Antibody Fv design against an Actinomycetes acyl carrier protein

The starting design was an antibody Fv that sat against a mostly helical face of an acyl carrier protein from Actinomycetes. All structures and binding outcomes here are computational estimates, and none was measured.

Target sequence: MTSALEVVRQEINEQVRQRATAVLMLTSGDPEVEEPNDLGDLDSFSVVQLILSLEDYYQVSLLEDMPTFEGKTFEDLTEFVIERIDRQEAAAEANKAGTAG

Starting design: VH: DVQLQESGPSLVKPSQTLSLTCSVTGDSITYDIWSWIRKFPGNRLEYMGYVVDRGYTFYNPSLKSRISITRDTSKNQYYLDLNSVTTEDTATYYCANGPLDYWGQGTLVTVSA VL: DIVLTQSPATLSVTPGNSVSLSCRASQSVSKALHWYQQKSHESPRLLIKFAHKLQSGIPSRFSGSGSGTDFTLSINSVETEDFGMYFCQQGNPMSPTFGGGTKLEIK

Structure prediction before any mutation:
């Protein structure tokens, strides 16, 4: 049985992998690229493009914290996205409570 | 066809701020990644940093306390400021797009008393 | 930072001969290694992306090979316009770095 949290994680991982492949197609100029295995198959500029694509899709700020990101896998990036979404939602709730008070 | 051109002073005194402009034609700087690179005497290249859409920046850690990269999308220009320069900052400075497939012609900046 | 070591520092060659230039990374960069040429008084010019992908407008006598830590740029039958500096550049991790360069000069 897959939990609701695991379904969300799987969905985010799918977006990460699809967008990584799309970015690699564009930056390499090769429509026949193999799906990348991890972030190491992308160069620094392709990784930035991937991060910007995820920021737009999830409406979350990621790039400013990328210097602290130490992951190598798409699973690592998936957890990073989840953590940033959670932080952003927690900050929004704190602001709403403060404003209401 | 994208073209980049550096402009600014060719001589800067130690302790001053080196300020350069990159003018871009053939594409808008609103999107994509825009970089600064320098080449020292002796042919060593150093990646200095970039600015992207929304104004986020990345700086080489070795320069982080001294470097600022900014942009003005209405002029289609982006800028390098390097504070507190020394003679070791003498180099040819290049602007380039993020993937580094379009480069400016380069401008030599000499830091000398 | 990932250190890229290029060898030899200088390579003297007679036009018509073939050469290979080496770039070694201090840790794996997978295929995320790029090659540039810089002739005197010119800006760097991208030759090869992702270790193997020859860029548009670059003569087919240029080719790249390698993955991980060991990379080679090959020039088959060097022509006089090929003399100049050659740099490798890695884009993994997020902090791009360049090799020290190889100078290709006429023998």
């Amino acid at each position: 049985m897959t939990s609701a949290l695991e379904v969300v994680r799987q969905e985010i991982n799918e977006q990460v992998r699809q967008r990584a492949t799309a970015v690699l197609m564009l930056t390499s100029g090769d429509p026949e690229v193999e799906e990348p295995n991890d972030l190491g198959d992308l160069d620094s500029f392709s990784v930035v493009q991937l991060i910007l694509s995820l920021e737009d899709y999830y409406q979350v700020s990621l790039l400013e914290d990328m210097p602290t990101f130490e992951g190598k896998t798409f699973e690592d990036l998936t957890e990073f996205v989840i953590e940033r979404i959670d932080r952003q939602e927690a900050a929004a709730e704190a602001n709403k409570a403060g404003t209401a008070g | 066809d994208v073209q980049l051109q550096e402009s600014g002073p060719s001589l800067v005194k130690p302790s001053q701020t080196l300020s350069l402009t990159c003018s871009v034609t053939g594409d808008s700087i609103t999107y994509d990644i825009w970089s600064w690179i320098r080449k020292f005497p002796g042919n060593r290249l150093e990646y200095m940093g970039y600015v992207v859409d929304r104004g986020y920046t990345f700086y080489n850690p070795s320069l982080k306390s001294r470097i600022s990269i900014t942009r003005d999308t209405s002029k289609n220009q982006y800028y390098l400021d390097l504070n507190s320069v020394t003679t070791e900052d003498t180099a040819t400075y290049y602007c380039a797009n993020g993937p580094l497939d379009y480069w400016g012609q380069g401008t030599l900046v000499t830091v000398s008393a | 930072d990932i250190v890229l070591t290029q060898s030899p520092a200088t390579l003297s060659v007679t036009p018509g001969n073939s050469v290979s230039l080496s770039c070694r990374a201090s840790q794996s960069v997978s295929k995320a290694l790029h090659w540039y040429q810089q002739k005197s008084h010119e800006s760097p010019r991208l030759l090869i992306k992702f270790a193997h992908k020859l860029q548009s407008g670059i003569p087919s006598r240029f080719s790249g090979s390698g993955s991980g830590t060991d990379f080679t740029l090959s020039i088959n039958s060097v022509e006089t316009e090929d003399f100049g500096m050659y740099f490798c550049q890695q884009g993994n991790p997020m902090s791009p770095t360049f090799g020290g360069g190889t100078k290709l000069e006429i023998k």

Residues are numbered sequentially along each chain. Heavy-chain I33, Y47, Y50 and L100 covered the hydrophobic patch formed by target F45 and V48. Heavy-chain V52 and Y56 lay against target L63, and heavy-chain R54 formed a salt bridge with target E55. The light chain faced a more polar stretch, hydrogen bonding to target T27, G40, D41, D43 and S44, with light-chain F50 nestled among target L24, S28, L42 and D43. Each round mutated the best design so far, called the reference.

Round 1. The mutations were light-chain G91→N and N92→L. The glycine had shared a backbone hydrogen bond with target S44, and the asparagine had bonded to the backbone of target G40. The modelled interaction got weaker, and the reference stayed. Light-chain N91 added bonds to target D43 and S44, but light-chain L92 lay against target D43 with no bond to G40, and light-chain S30 lost its bond to target D41. Those losses may have outweighed the gains.

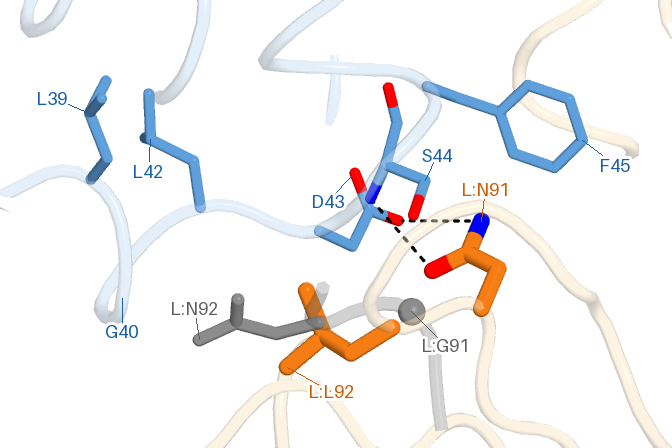
Light-chain G91→N and N92→L near target G40, D43 and S44, with old side chains in gray, new ones in orange and target residues in blue. The close-ups each come from a single predicted structure, whose polar contacts are dashed; some don't hold up in repeat predictions, and the text doesn't count them.

Round 2. Heavy-chain S35→P and G98→S changed two residues that only grazed target F45. The pair weakened the modelled interaction and was dropped. No reliable pose emerged, so contacts cannot explain the result, though adding a proline or removing a glycine could alter backbone shape.

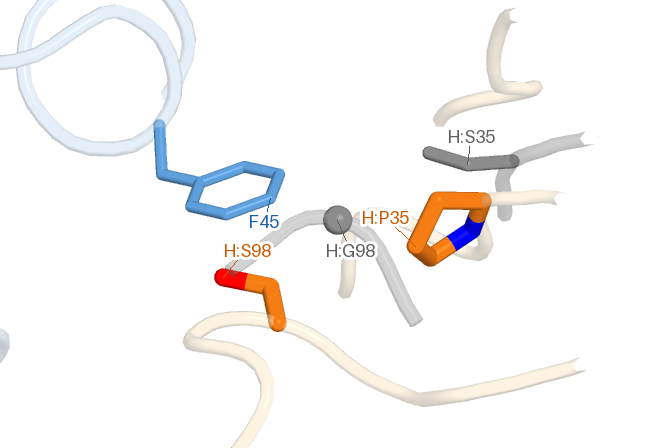
Heavy-chain S35→P and G98→S beside target F45.

Round 3. Heavy-chain R54→G replaced the salt-bridge partner of target E55, and light-chain G91→S changed the residue bonded to the backbone of target S44. The modelled interaction became far weaker, and neither was kept. The complex could not be placed with confidence, leaving each mutation's share unknown.

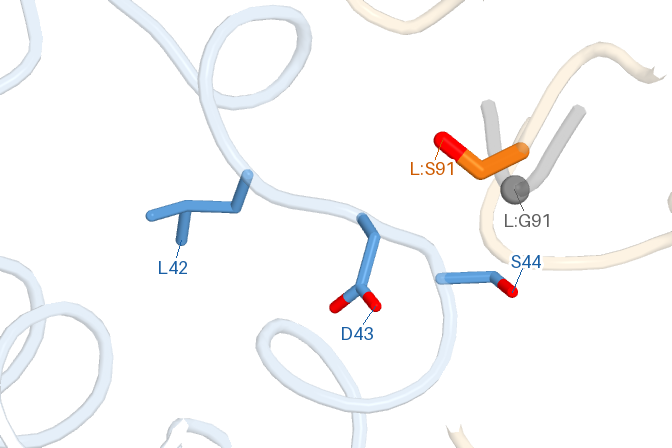
Light-chain G91→S beside target L42, D43 and S44.

Round 4. Heavy-chain P99→F came with light-chain V29→L. The old residues had made only faint contact with target F45 and G40, respectively. A much weaker modelled interaction left the reference in place. There was no dependable pose to inspect, but the larger side chains may have distorted their loops.

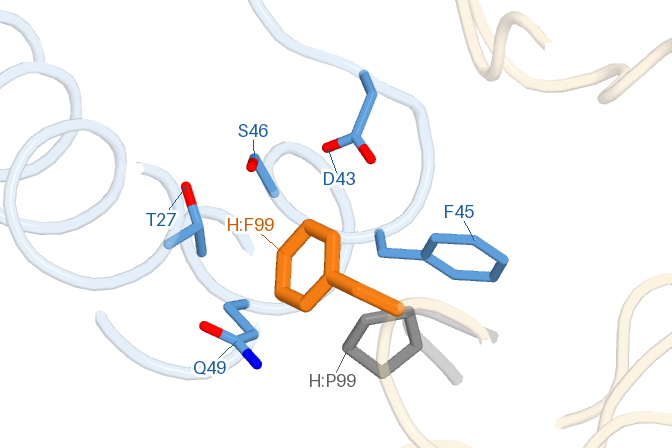
Heavy-chain P99→F near target D43, F45, S46 and Q49.

Round 5. Light-chain G91→V and S95→D replaced the glycine bonded to target S44 and a serine with no stable target contact. The modelled interaction weakened sharply, and both were discarded. The binding geometry was uncertain. Valine branches close to the backbone and may have fitted this loop poorly, but it was not tested alone.

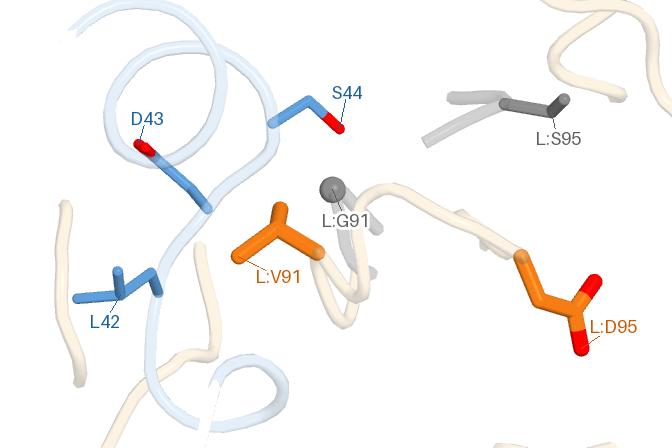
Light-chain G91→V and S95→D with target L42, D43 and S44.

Round 6. Heavy-chain P99→I altered a residue at the edge of target F45, while light-chain F50→V replaced the ring resting on target L24, S28, L42 and D43. This made the modelled interaction far weaker, so the reference was unchanged. No trustworthy pose resulted. Valine probably could not span the surface the ring had covered, and losing the proline may also have mattered.

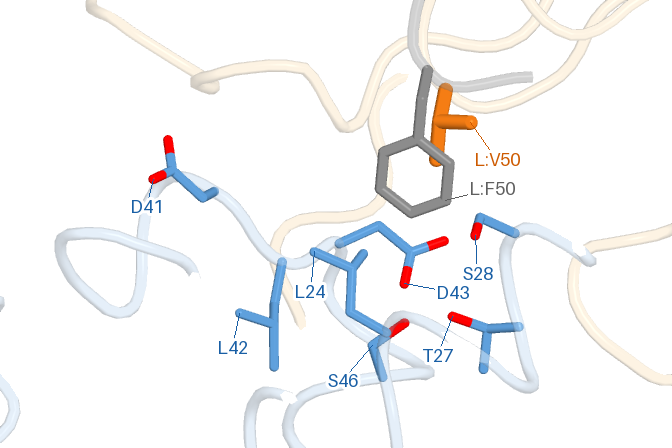
Light-chain F50→V, overlaid on the earlier design's pose, near target L24, S28, L42 and D43.

Round 7. Heavy-chain R54→E was combined with light-chain N92→S and M94→W. The old residues had engaged target E55, G40 and V47, respectively. The modelled interaction stayed about the same, and the reference was retained. The salt bridge and the bond to target G40 disappeared, while light-chain W94 reached both target V47 and M66. Either the broader hydrophobic contact offset the losses, or those polar contacts contributed little.

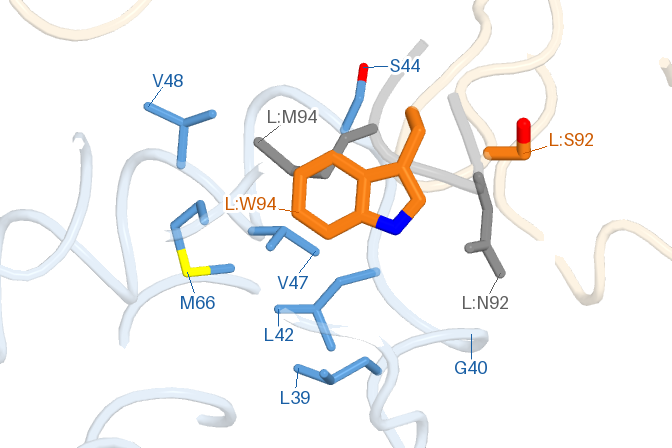
Light-chain N92→S and M94→W near target G40, S44, V47 and M66.

Round 8. Heavy-chain G98→F accompanied light-chain K53→Q and P93→L. All three sites had only brushed the target, at F45, at S28 to D30 and at S44, respectively. The modelled interaction came out much weaker, and the set was dropped. With no reliable pose, crowding by a phenyl ring in place of glycine is only one possible cause.

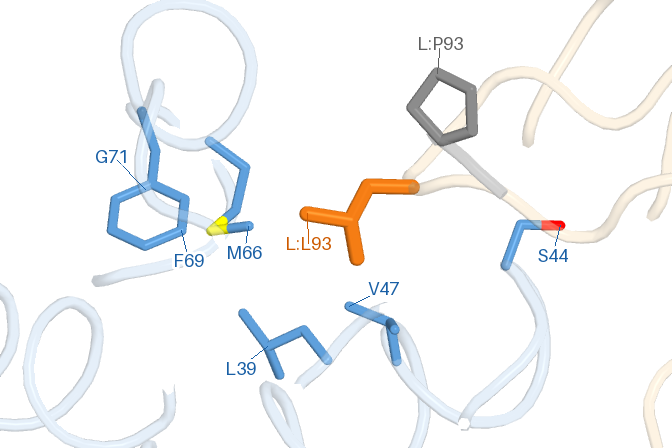
Light-chain P93→L near target L39, S44, V47 and M66.

Round 9. The mutations were heavy-chain D53→E and light-chain S30→D and F50→T. The aspartate had skimmed target L52, the serine had bonded to target D41, and the ring had covered target L24, S28, L42 and D43. Together they greatly weakened the modelled interaction, and none was carried forward. The pose was unresolved. Plausible causes were the missing ring and a new negative charge beside target D41.

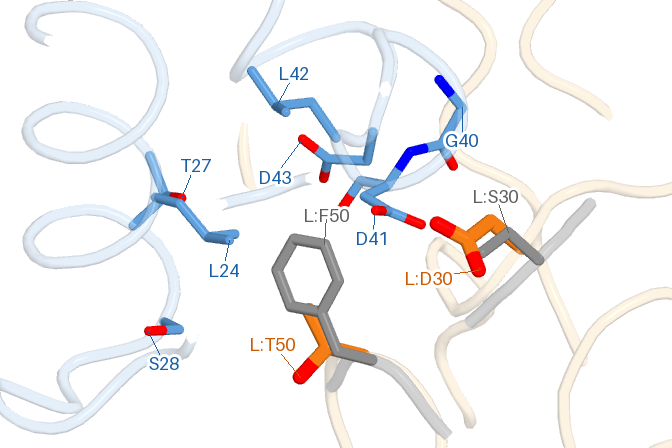
Light-chain F50→T and S30→D, overlaid on the earlier design's pose, near target L24, S28, D41 and D43.

Round 10. Heavy-chain Y56→F removed a hydroxyl from the ring on target L63, and light-chain F50→Y added one to the ring on target L24, S28, L42 and D43. The modelled interaction got stronger, and this design became the reference. Light-chain Y50 kept most of the packing and formed hydrogen bonds with target S46 and with the side chain and backbone of target D43. Heavy-chain F56 touched target L63 and E64. The new bonds seem the likelier reason, since tyrosine suits a partly polar site, though neither mutation was isolated.

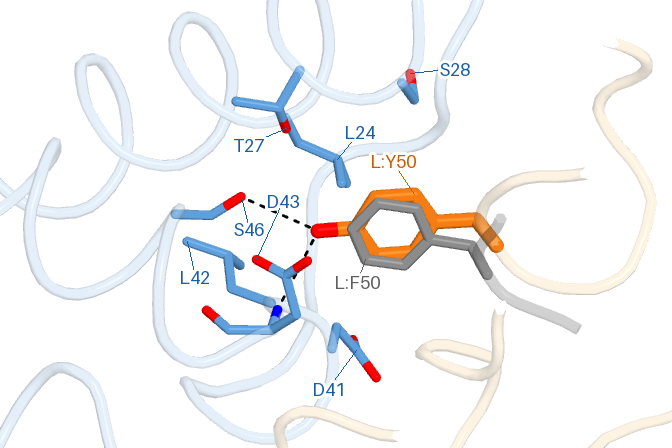
Light-chain F50→Y among target L24, S28, D43 and S46.

Round 11. Heavy-chain I33→M changed a residue lying on target F45 and V48, and light-chain G91→D changed the glycine whose backbone bonded to target S44. The result was a stronger modelled interaction, and both entered the reference. Heavy-chain M33 kept the same partners, while contact with target F45 shifted from heavy-chain Y47 and L100 to heavy-chain P99. Light-chain D91 added side-chain hydrogen bonds to target S44, despite sitting near the like charge of target D43. Those bonds may have outweighed the repulsion, or the flexible methionine may have supplied the gain. Asparagine had also added bonds here in round 1, so bonding alone does not explain the outcome.

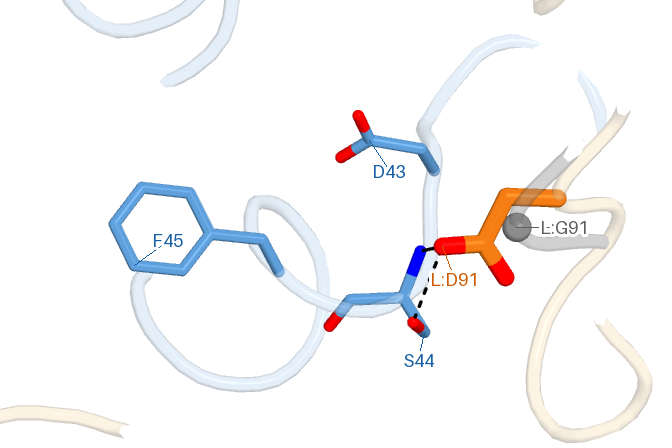
Light-chain G91→D beside target D43, S44 and F45.

Round 12. Heavy-chain R54→L and G98→N replaced the arginine paired with target E55 and the glycine bordering target F45. The modelled interaction was far weaker, and the reference held. No dependable pose was obtained. Because the salt bridge had been lost without net cost in round 7, suspicion falls more on replacing the glycine, which may leave needed room or flexibility in CDR-H3.

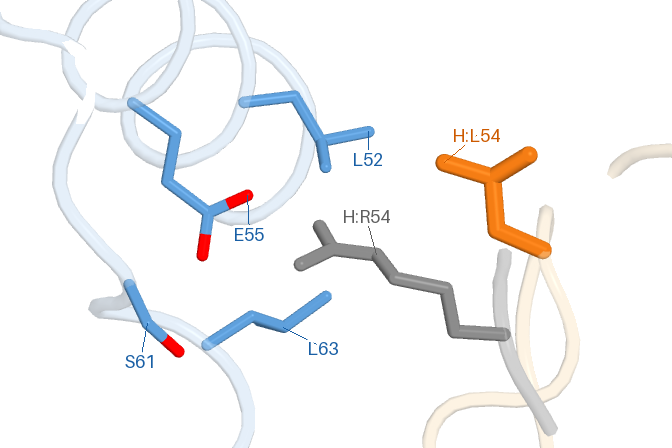
Heavy-chain R54→L near target L52, E55 and L63.

Round 13. Heavy-chain V52→M lengthened a side chain loosely touching target V48 and L63. Light-chain K53→A shortened one that bonded to the backbone of target G29 and rested on D30. The modelled interaction was essentially unchanged, and neither was adopted. Heavy-chain M52 made fuller contact with both partners, but the lysine's bond was lost, as was the contact between heavy-chain Y50 and target V48. Gains and losses may have cancelled.

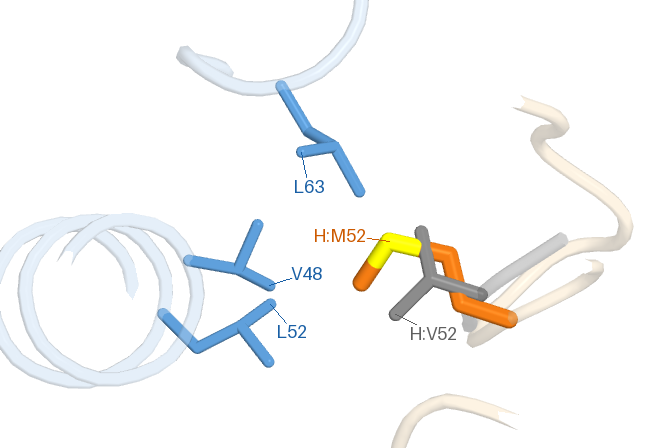
Heavy-chain V52→M near target V48, L52 and L63.

Round 14. Heavy-chain D53→R and F56→Y were joined by light-chain A32→V. The aspartate had grazed target L52 and L63, the ring had lain on target L63 and E64, and the alanine had scarcely reached target G40, L42 and D43. The modelled interaction strengthened, and all three passed into the reference. Light-chain V32 pressed against target D41, L42 and D43, heavy-chain Y56 extended to target P67, and heavy-chain R54 gained a salt bridge with target E64. Heavy-chain R53 had no persistent contact. Closer packing and a more positive loop facing an acidic target may both have helped.

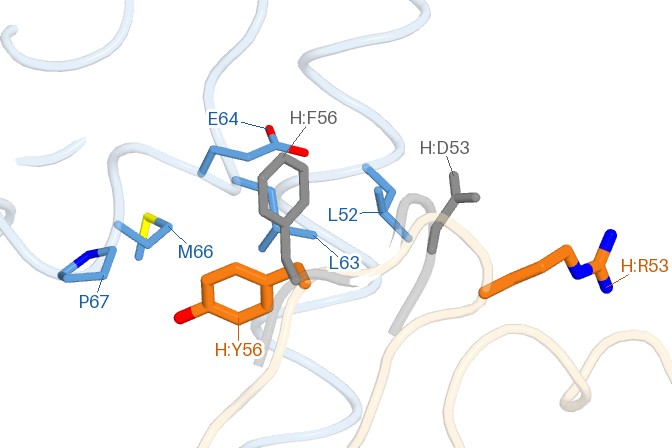
Heavy-chain D53→R and F56→Y near target L52, L63, E64 and P67.

Round 15. Light-chain P93→M and S95→T changed two residues that had no consistent contact with the target. The modelled interaction held about level, so the reference remained. Light-chain M93 reached target L39, G40 and K72, and light-chain T95 stayed out of contact. Light-chain N92 stopped resting on target G40, so the loop may simply have traded one contact for another.

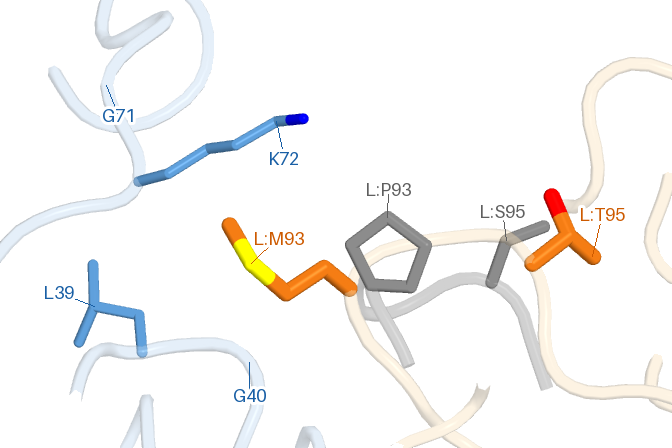
Light-chain P93→M and S95→T with target L39, G40 and K72.

Round 16. Heavy-chain G55→D altered a site without a stable target partner, and light-chain M94→W replaced a residue that by then only brushed target S44. Little changed in the modelled interaction, and the pair was not kept. Light-chain W94 settled on target V47, and heavy-chain R53 formed a salt bridge with target D56. The contacts do not explain why these additions brought no gain.

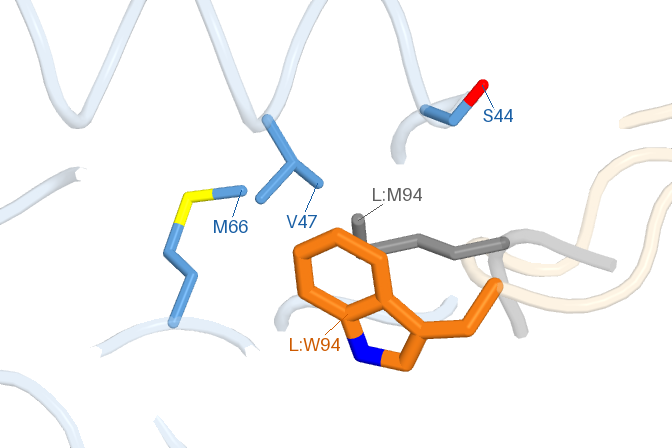
Light-chain M94→W near target S44, V47 and M66.

The best design overall came from round 14, with a confidently predicted interface and a modelled interaction far stronger than at the start. It carried heavy-chain I33→M and D53→R and light-chain A32→V, F50→Y and G91→D. Heavy-chain position 56 had returned to its original tyrosine.

Final design: VH: DVQLQESGPSLVKPSQTLSLTCSVTGDSITYDMWSWIRKFPGNRLEYMGYVVRRGYTFYNPSLKSRISITRDTSKNQYYLDLNSVTTEDTATYYCANGPLDYWGQGTLVTVSA VL: DIVLTQSPATLSVTPGNSVSLSCRASQSVSKVLHWYQQKSHESPRLLIKYAHKLQSGIPSRFSGSGSGTDFTLSINSVETEDFGMYFCQQDNPMSPTFGGGTKLEIK

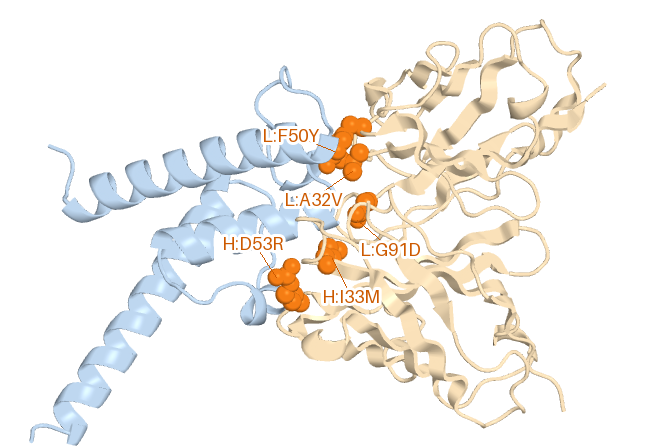
The whole final complex, with the target in pale blue, the binder in pale orange and side chains that differ from the start as orange spheres.

For this target, the predictions favor a light chain that surrounds target G40 to S46 with hydrogen bonds and close packing. That means tyrosine at light-chain 50 for target D43 and S46, a compact hydrophobic residue such as valine at light-chain 32, and aspartate at light-chain 91 for target S44. Light-chain S30, H34 and N92 supply further bonds. On the heavy chain, they favor hydrophobic M33 and P99 over target F45, an aromatic ring at position 56 on target L63, and arginines at 53 and 54, the latter pairing with target E55 and E64.

The predictions argue against replacing heavy-chain G98 or P99 and against shrinking the ring at light-chain 50. Asparagine, serine and valine at light-chain 91 appeared only in designs predicted to be weaker, and extra bulk at heavy-chain 52 or light-chain 93 and 94 brought no net gain. Every round changed several residues, so these preferences are inferred from combinations.